Designing a nanobody against the sulfurtransferase TusA

The target, TusA: MEREIGKPDLEFDARGMKCPMPVIKARKYLDQLKTGQILLILADDPGAKKDFPAFCSQTGHELIASQEENGVFKFYIRKR

The starting nanobody: QVQLVESGGGLVQPGGSLRLSCAASGRTSEDYTTNWVRQPPGKGLEWVSGILADIVFTTYADSVEGRFTIIRDNDKKMVYLQMTSLKTEDTAVYYCAKGKHFYYPDSYDYEGQGTQVTVSS

A model of the two together, with the target as the first chain:
Amino acid sequence: MEREIGKPDLEFDARGMKCPMPVIKARKYLDQLKTGQILLILADDPGAKKDFPAFCSQTGHELIASQEENGVFKFYIRKR
Amino acid sequence: QVQLVESGGGLVQPGGSLRLSCAASGRTSEDYTTNWVRQPPGKGLEWVSGILADIVFTTYADSVEGRFTIIRDNDKKMVYLQMTSLKTEDTAVYYCAKGKHFYYPDSYDYEGQGTQVTVSS
């Protein structure tokens, strides 16, 4: 059984945006958070499935979980 | 400012390396991506890699990840594609293009004629 995901401190709805716009804006939201806080992003551009893992790898933020339901992707990112 | 000019292509053996160059046109903006796109013989455009203008963020097609590296040199206004572990499947004309998105090569304006990469024994 997967471990429960913590409640996000901030939610950003990026549905309707094409890559890389979700990442550009997510970076700005993460700048508002403190280390350890969680941002949830909602996206529907399939490119987000490549963008957010790459973004986390390159910035050091932790990609806690990614989920996909009915063409909507959810990314839970912990601020480093 | 300057036209986008691709260069650095050539004939290499499988397993070889090659570095492509693209003169990035003089406007830089956080709203723009620079992308490498390739067209294999008899096939359509295939997006290869992209980099953002403002922040350091790079992305790659699965088929090239781990083998290709996109590099931006802002001082020289150049973008490079460092290719290693080349395969015959990498044979294509390579273009660089600015756009507002990654992944969608049909949405870009192609100003150069591209540079041919041929990977063959």
């Amino acid at each position: 059984m997967e471990r429960e995901i913590g409640k996000p401190d901030l939610e950003f709805d990026a549905r309707g945006m094409k890559c890389p716009m979700p990442v550009i804006k997510a970076r700005k939201y993460l700048d508002q958070l403190k280390t350890g806080q969680i941002l949830l992003i909602l996206a529907d551009d399939p490119g987000a499935k490549k963008d957010f893992p790459a973004f986390c790898s390159q910035t050091g933020h932790e990609l806690i979980a990614s989920q996909e339901e009915n063409g909507v992707f959810k990314f839970y990112i912990r601020k480093r | 400012q300057v036209q986008l000019v691709e260069s650095g292509g050539g004939l290499v053996q499988p397993g070889g390396s090659l570095r492509l160059s693209c003169a990035a046109s003089g406007r830089t903006s956080e709203d723009y991506t620079t992308n490498w796109v390739r067209q294999p013989p008899g096939k359509g455009l295939e997006w290869v890699s992209g980099i953002l203008a403002d922040i350091v963020f790079t992305t790659y097609a699965d088929s090239v990840e781990g083998r290709f590296t996109i590099i931006r040199d802002n001082d020289k206004k150049m973008v490079y594609l460092q290719m290693t572990s080349l395969k015959t499947e990498d044979t294509a004309v390579y273009y660089c293009a600015k756009g507002k998105h990654f992944y969608y090569p049909d949405s870009y304006d192609y100003e150069g004629q591209g540079t041919q990469v041929t990977v063959s024994s």

The site on TusA combines helical residues M21, V23, I24, R27, P46, G47, K50, D51, A54, F55 and Q58 with loop residues C19, P20 and D45. Every structure and binding outcome here is computed by a model, and none is measured. All mutations are in the binder, and each chain is numbered sequentially, without an antibody scheme.

1. What do Y to F at position 32 and H to S at position 101 do to affinity? They raise predicted affinity, making this mutant the running best. Y32 has no stable contact, whereas F32 nestles against TusA's P20, M21 and I24. S101 only grazes the target, giving up histidine's packing on K18 and hydrogen bond to the C19 backbone. The new hydrophobic packing plausibly outweighs that loss, but the gain belongs to the pair.

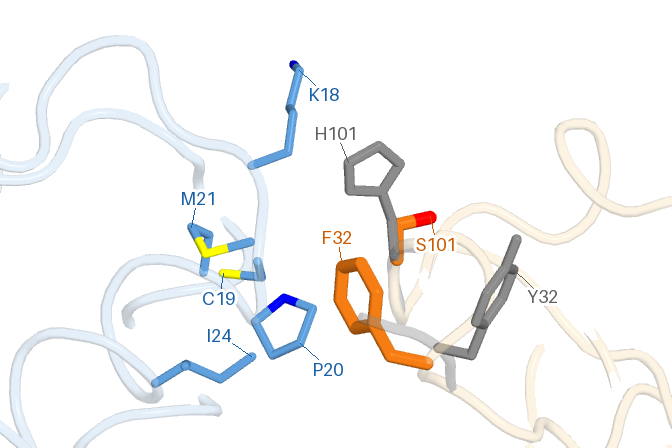
Y to F at 32 and H to S at 101 near TusA's K18, C19, P20, M21 and I24, with old side chains gray, new ones orange and target residues blue. Each close-up shows one of several predicted models, with close polar atoms joined by dashes; a bond that most other predictions lack is treated as absent in the text.

2. Does Y in place of I at position 55 at least equal the running best? Yes, it roughly matches it in the prediction, but is not kept. Tyrosine retains contact with TusA's R27 and also reaches I24. Perhaps the cost of accommodating its polar hydroxyl offsets the extra packing.

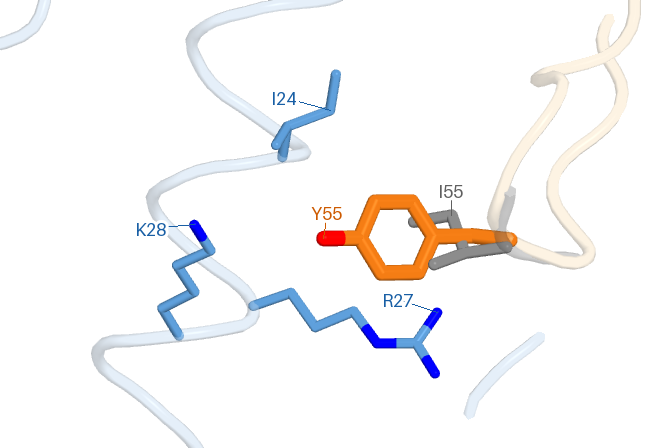
I to Y at 55, beside TusA's I24, R27 and K28.

3. Which way does I to D at position 55 shift affinity? Downward, the model predicts. Aspartate stays against TusA's R27 and adds a salt bridge to it, but the binder's F57 loses the target's V23. The bridge may not repay the cost of putting a charge beside a hydrophobic patch.

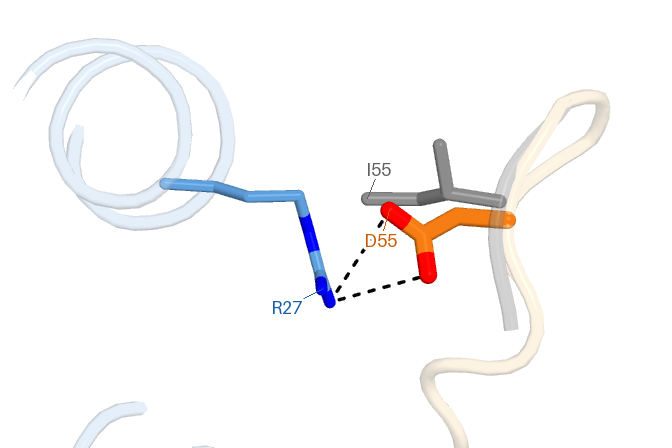
I to D at 55, beside TusA's R27.

4. Is the mutant with L to N at position 52 better than the running best, worse, or the same? Its predicted binding is far worse. Leucine rests on TusA's P20 and I24, nonpolar partners that probably suit an amide poorly. The mutant cannot be placed reliably, so its contacts are unknown.

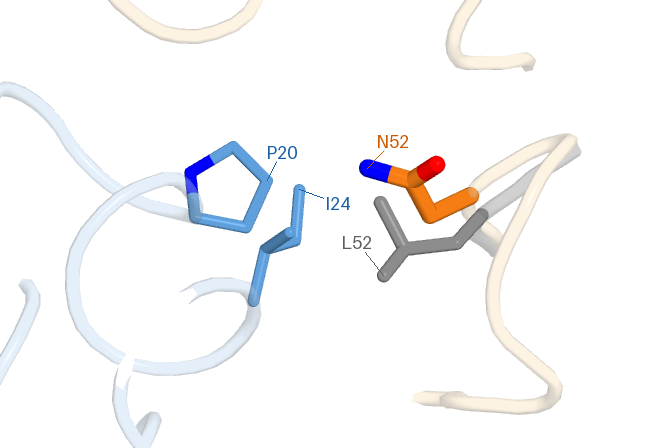
L to N at 52, laid onto the earlier design's pose near TusA's P20 and I24.

5. What happens to affinity with S to D at position 101 and Y to R at position 104? It is predicted to fall. D101, like serine, merely brushes TusA's C19 and P20. R104 replaces tyrosine's packing and hydrogen bond to the target's D45 with a salt bridge, while the binder's F32 loses P20. Neither mutation can be blamed alone.

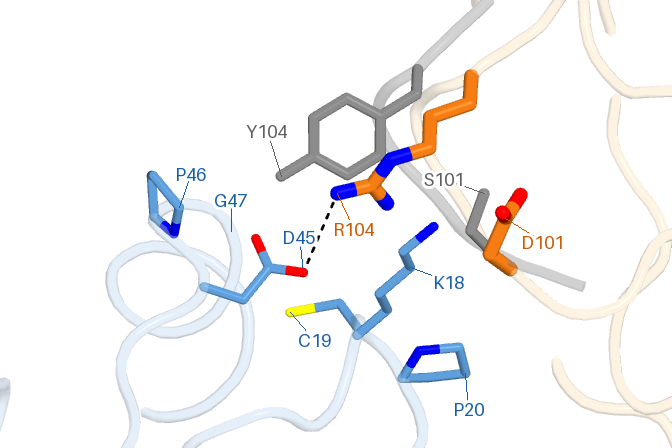
S to D at 101 and Y to R at 104, near TusA's C19, P20 and D45.

6. Does F to D at position 102 keep pace with the running best? No, its modelled binding falls far short. F102 lies against TusA's P20 and makes a backbone-to-backbone hydrogen bond with C19. No dependable pose emerges with aspartate, which suggests that a small charged group cannot replace a ring against proline.

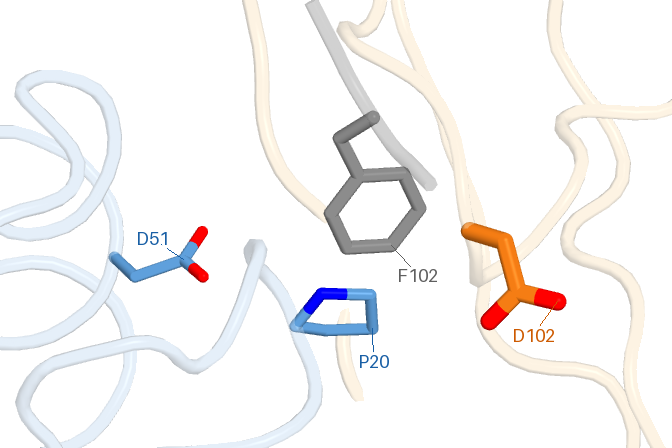
F to D at 102, overlaid on the earlier design's pose near TusA's P20 and D51.

7. Where does affinity move with F to W at position 32 and Y to N at position 103? Sharply downward in the prediction, and the pose becomes uncertain. F32 covers TusA's P20, M21 and I24, while Y103 fits against C19, G47, K50 and D51 and hydrogen-bonds to D51. Tryptophan may be too bulky, asparagine too short, or both.

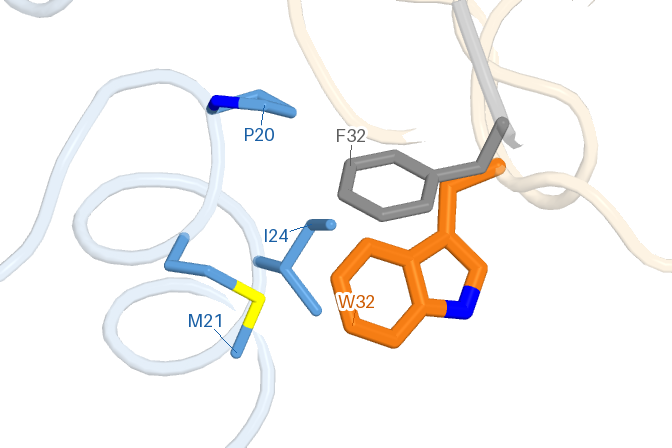
F to W at 32, beside TusA's P20, M21 and I24.

8. With A to E at position 53 and I to F at position 55, is binding better, worse or the same? Better, by prediction, and this becomes the running best. Neither residue at 53 holds a steady contact. The binder's F55 spans TusA's I24 and R27, where isoleucine meets only R27. That reach could explain the gain, though this mutant does not separate the mutations.

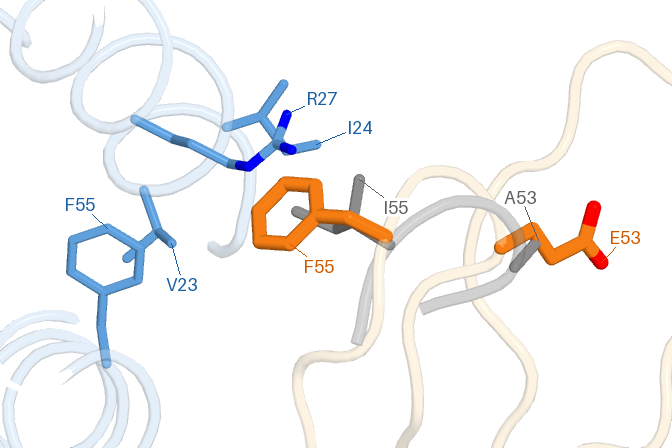
A to E at 53 and I to F at 55, with TusA's V23, I24, R27 and F55.

9. What does D to Y at position 31 do to affinity? It lowers computed affinity. Neither side chain steadily touches TusA, yet the binder's F32 loses the target's P20 and I24, and F102 loses its backbone bond to C19. The effect seems indirect, perhaps through a change in loop shape.

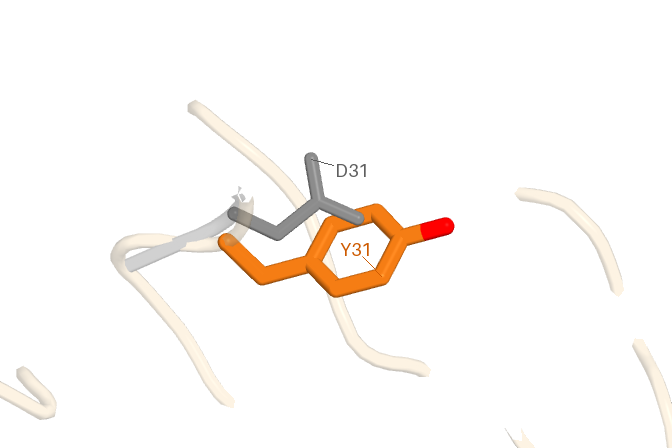
D to Y at 31, with no target residue close enough to draw.

10. Do F to D at position 55 and S to H at position 101 measure up to the running best? No, predicted binding is far weaker. H101 regains its hydrogen bond to TusA's C19, and D55 forms a salt bridge with R27. However, binder position 55 loses the target's I24, F32 loses P20 and I24, and F57 loses V23. The polar gains apparently cannot cover the hydrophobic losses.

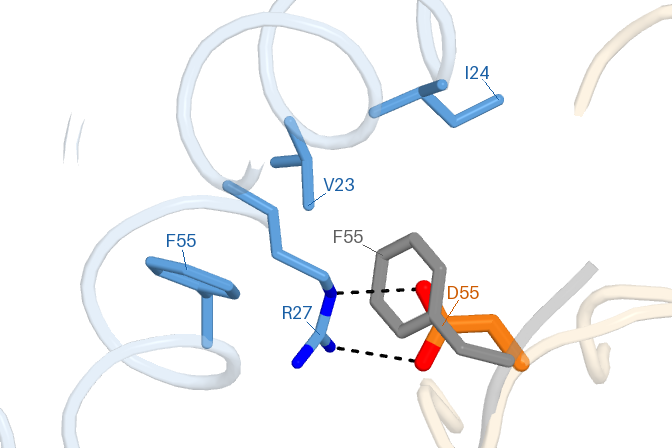
F to D at 55, near TusA's V23, I24, R27 and F55.

11. In which direction does F to L at position 55 push affinity? Downward; it is expected to drop. Leucine keeps TusA's R27 but misses I24, so being hydrophobic seems insufficient without the ring's reach.

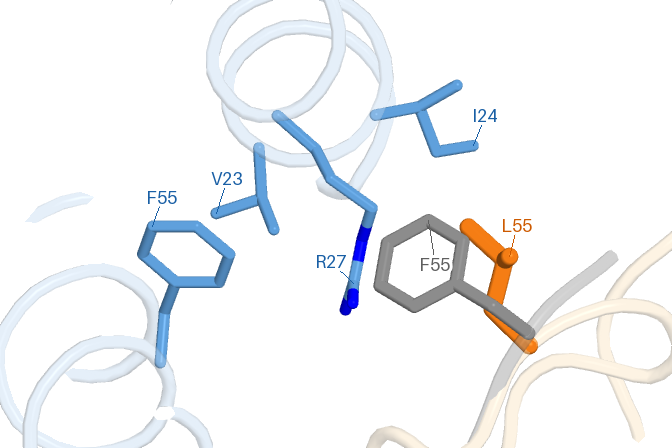
F to L at 55, near TusA's V23, I24, R27 and F55.

12. Is Y to D at position 104 better, worse or the same for binding? About the same in the model, so tyrosine stays. Y104 in the running best touches TusA's K18 and D45 and hydrogen-bonds to D45. Aspartate makes no lasting contact, and the binder's S101 also loses the contact it now has with K18. These interactions appear to contribute little overall.

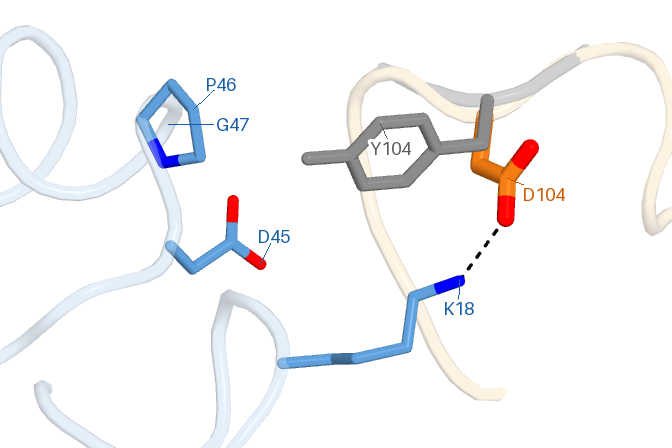
Y to D at 104, near TusA's K18, D45, P46 and G47.

13. How do F to P at position 102 and Y to G at position 104 affect affinity? They lower it greatly in the prediction, leaving no trustworthy pose. Proline removes the aromatic ring on TusA's P20 and constrains the backbone that bonds to C19. Glycine removes the side chain on the target's K18 and D45 and may loosen the loop.

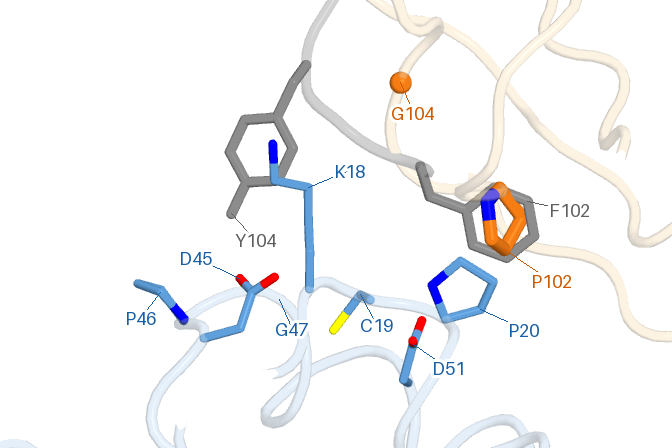
F to P at 102 and Y to G at 104, laid onto the earlier design's pose near TusA's K18, C19, P20 and D45.

14. Can F to P at position 102 alone match the running best? No, predicted binding falls far short, again without a reliable pose, so this mutation is damaging by itself. Proline has neither an aromatic ring nor a backbone NH, and probably disrupts the fit against TusA's C19 and P20.

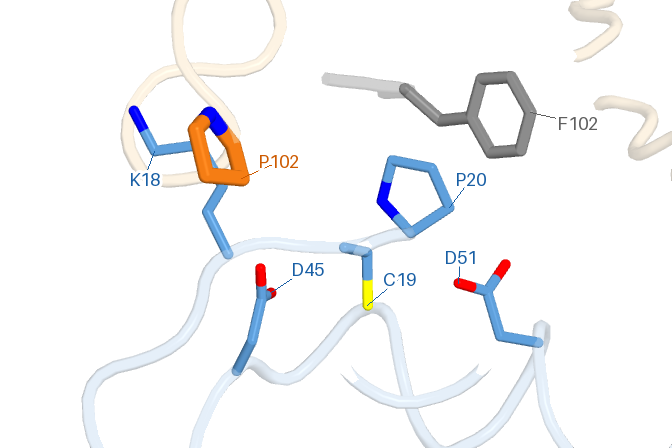
F to P at 102, overlaid on the earlier design's pose near TusA's C19 and P20.

15. Which way does affinity go with F to I at position 55? Down, the model says. Isoleucine holds TusA's R27 but lets go of I24. Because the binder's E53 remains, this reversal shows that phenylalanine itself contributes. Tyrosine's similar contacts bring no gain in mutant 2, hinting that the ring should also be nonpolar.

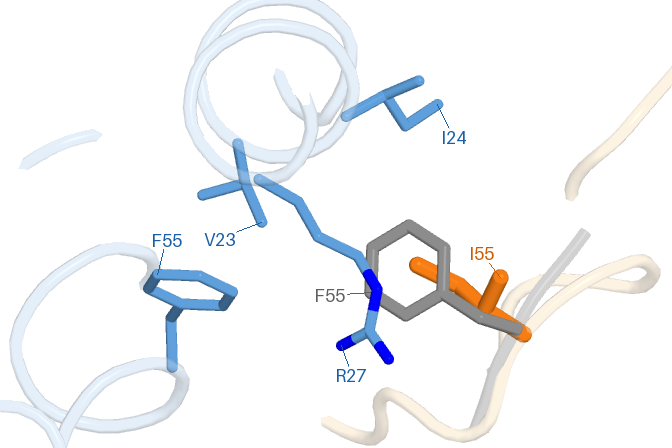
F to I at 55, near TusA's V23, I24, R27 and F55.

16. Do F to I at position 102 and Y to I at position 104 leave binding better, worse or the same? Far worse, as computed. I102 touches TusA's C19 and P20 without the backbone hydrogen bond, and I104 leaves K18 and D45. The binder's F55 gains the target's V23, but F57 loses Q58 and S101 loses K18. Since position 104 tolerates aspartate, 102 is the likelier cause, though this is unproven.

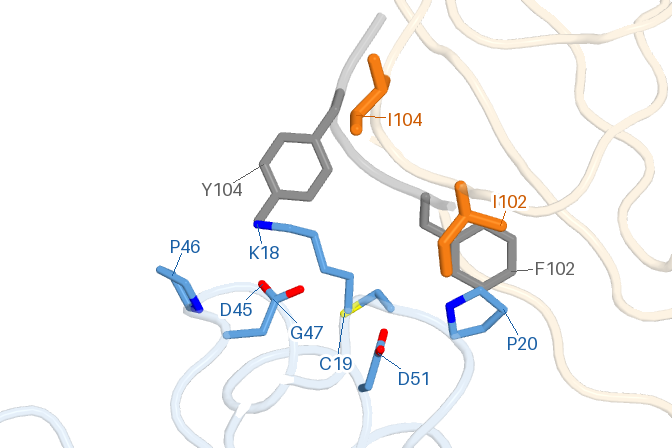
F to I at 102 and Y to I at 104, near TusA's K18, C19, P20 and D45.

17. What do S to R at position 101 and Y to F at position 103 do to affinity? They cut predicted affinity steeply. R101 touches TusA's K18, as serine does. F103 keeps tyrosine's packing but loses the hydrogen bond to the target's D51, while the binder's Y104 no longer packs against K18 or D45. The missing hydroxyl may matter, as may repulsion between arginine and lysine.

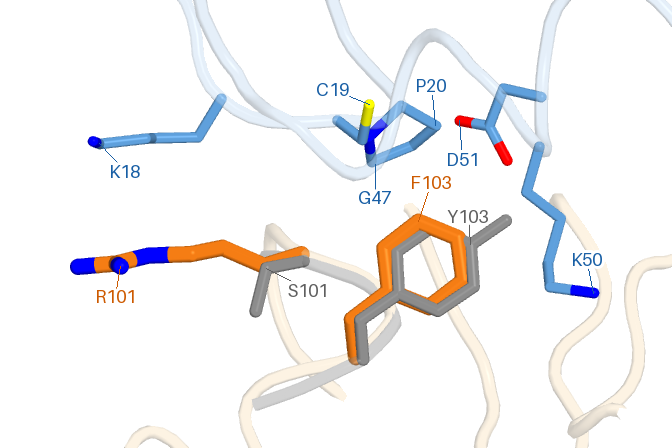
S to R at 101 and Y to F at 103, near TusA's K18, C19, G47, K50 and D51.

18. Is the mutant with T to V at position 59 at least as good as the running best? Yes, it is predicted to surpass it, and is kept. Threonine skims TusA's D51, and valine lightly touches A54 too. Swapping a hydroxyl for a methyl may suit that alanine, although such faint contacts do not fully explain the gain.

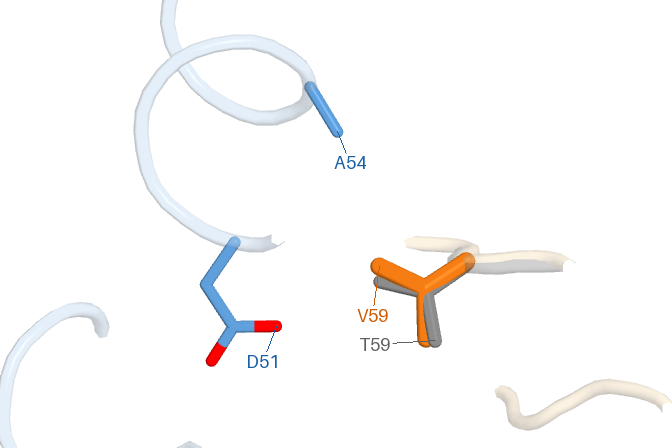
T to V at 59, beside TusA's D51 and A54.

The best design overall carries F32, E53, F55, V59 and S101, and is predicted to bind far better than the start, with a confidently modelled interface.

Its sequence: QVQLVESGGGLVQPGGSLRLSCAASGRTSEDFTTNWVRQPPGKGLEWVSGILEDFVFTVYADSVEGRFTIIRDNDKKMVYLQMTSLKTEDTAVYYCAKGKSFYYPDSYDYEGQGTQVTVSS

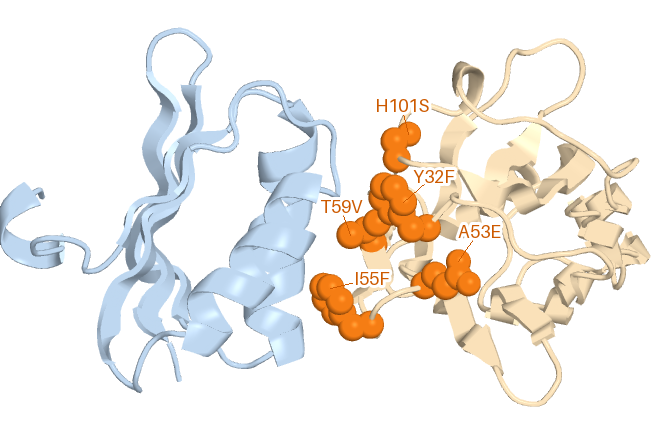
The final complex, with TusA pale blue, the binder pale orange and side chains that differ from the start as orange spheres.

What, then, does TusA want from a binder? The predictions favor nonpolar cover over its P20, M21 and I24, supplied by the binder's F32, L52 and F55, with T33 also against P20. At 55, phenylalanine does better than aliphatic residues or aspartate. The binder's F57 extends this cover to the target's V23, A54 and F55, and valine is preferred to threonine at 59.

They also favor keeping the binder's F102, with its ring on TusA's P20 and its backbone bonded to C19, and probably Y103, bonded to D51, although 103 is never mutated alone. The binder's T58 hydrogen-bonds to the target's Q58, and Y60, D62 and E65 make polar contacts with K50, all untested by mutation. Position 104 appears more forgiving.

The predictions argue against asparagine at 52, aspartate or proline at 102, tyrosine at 31, and giving up hydrophobic packing to gain a salt bridge.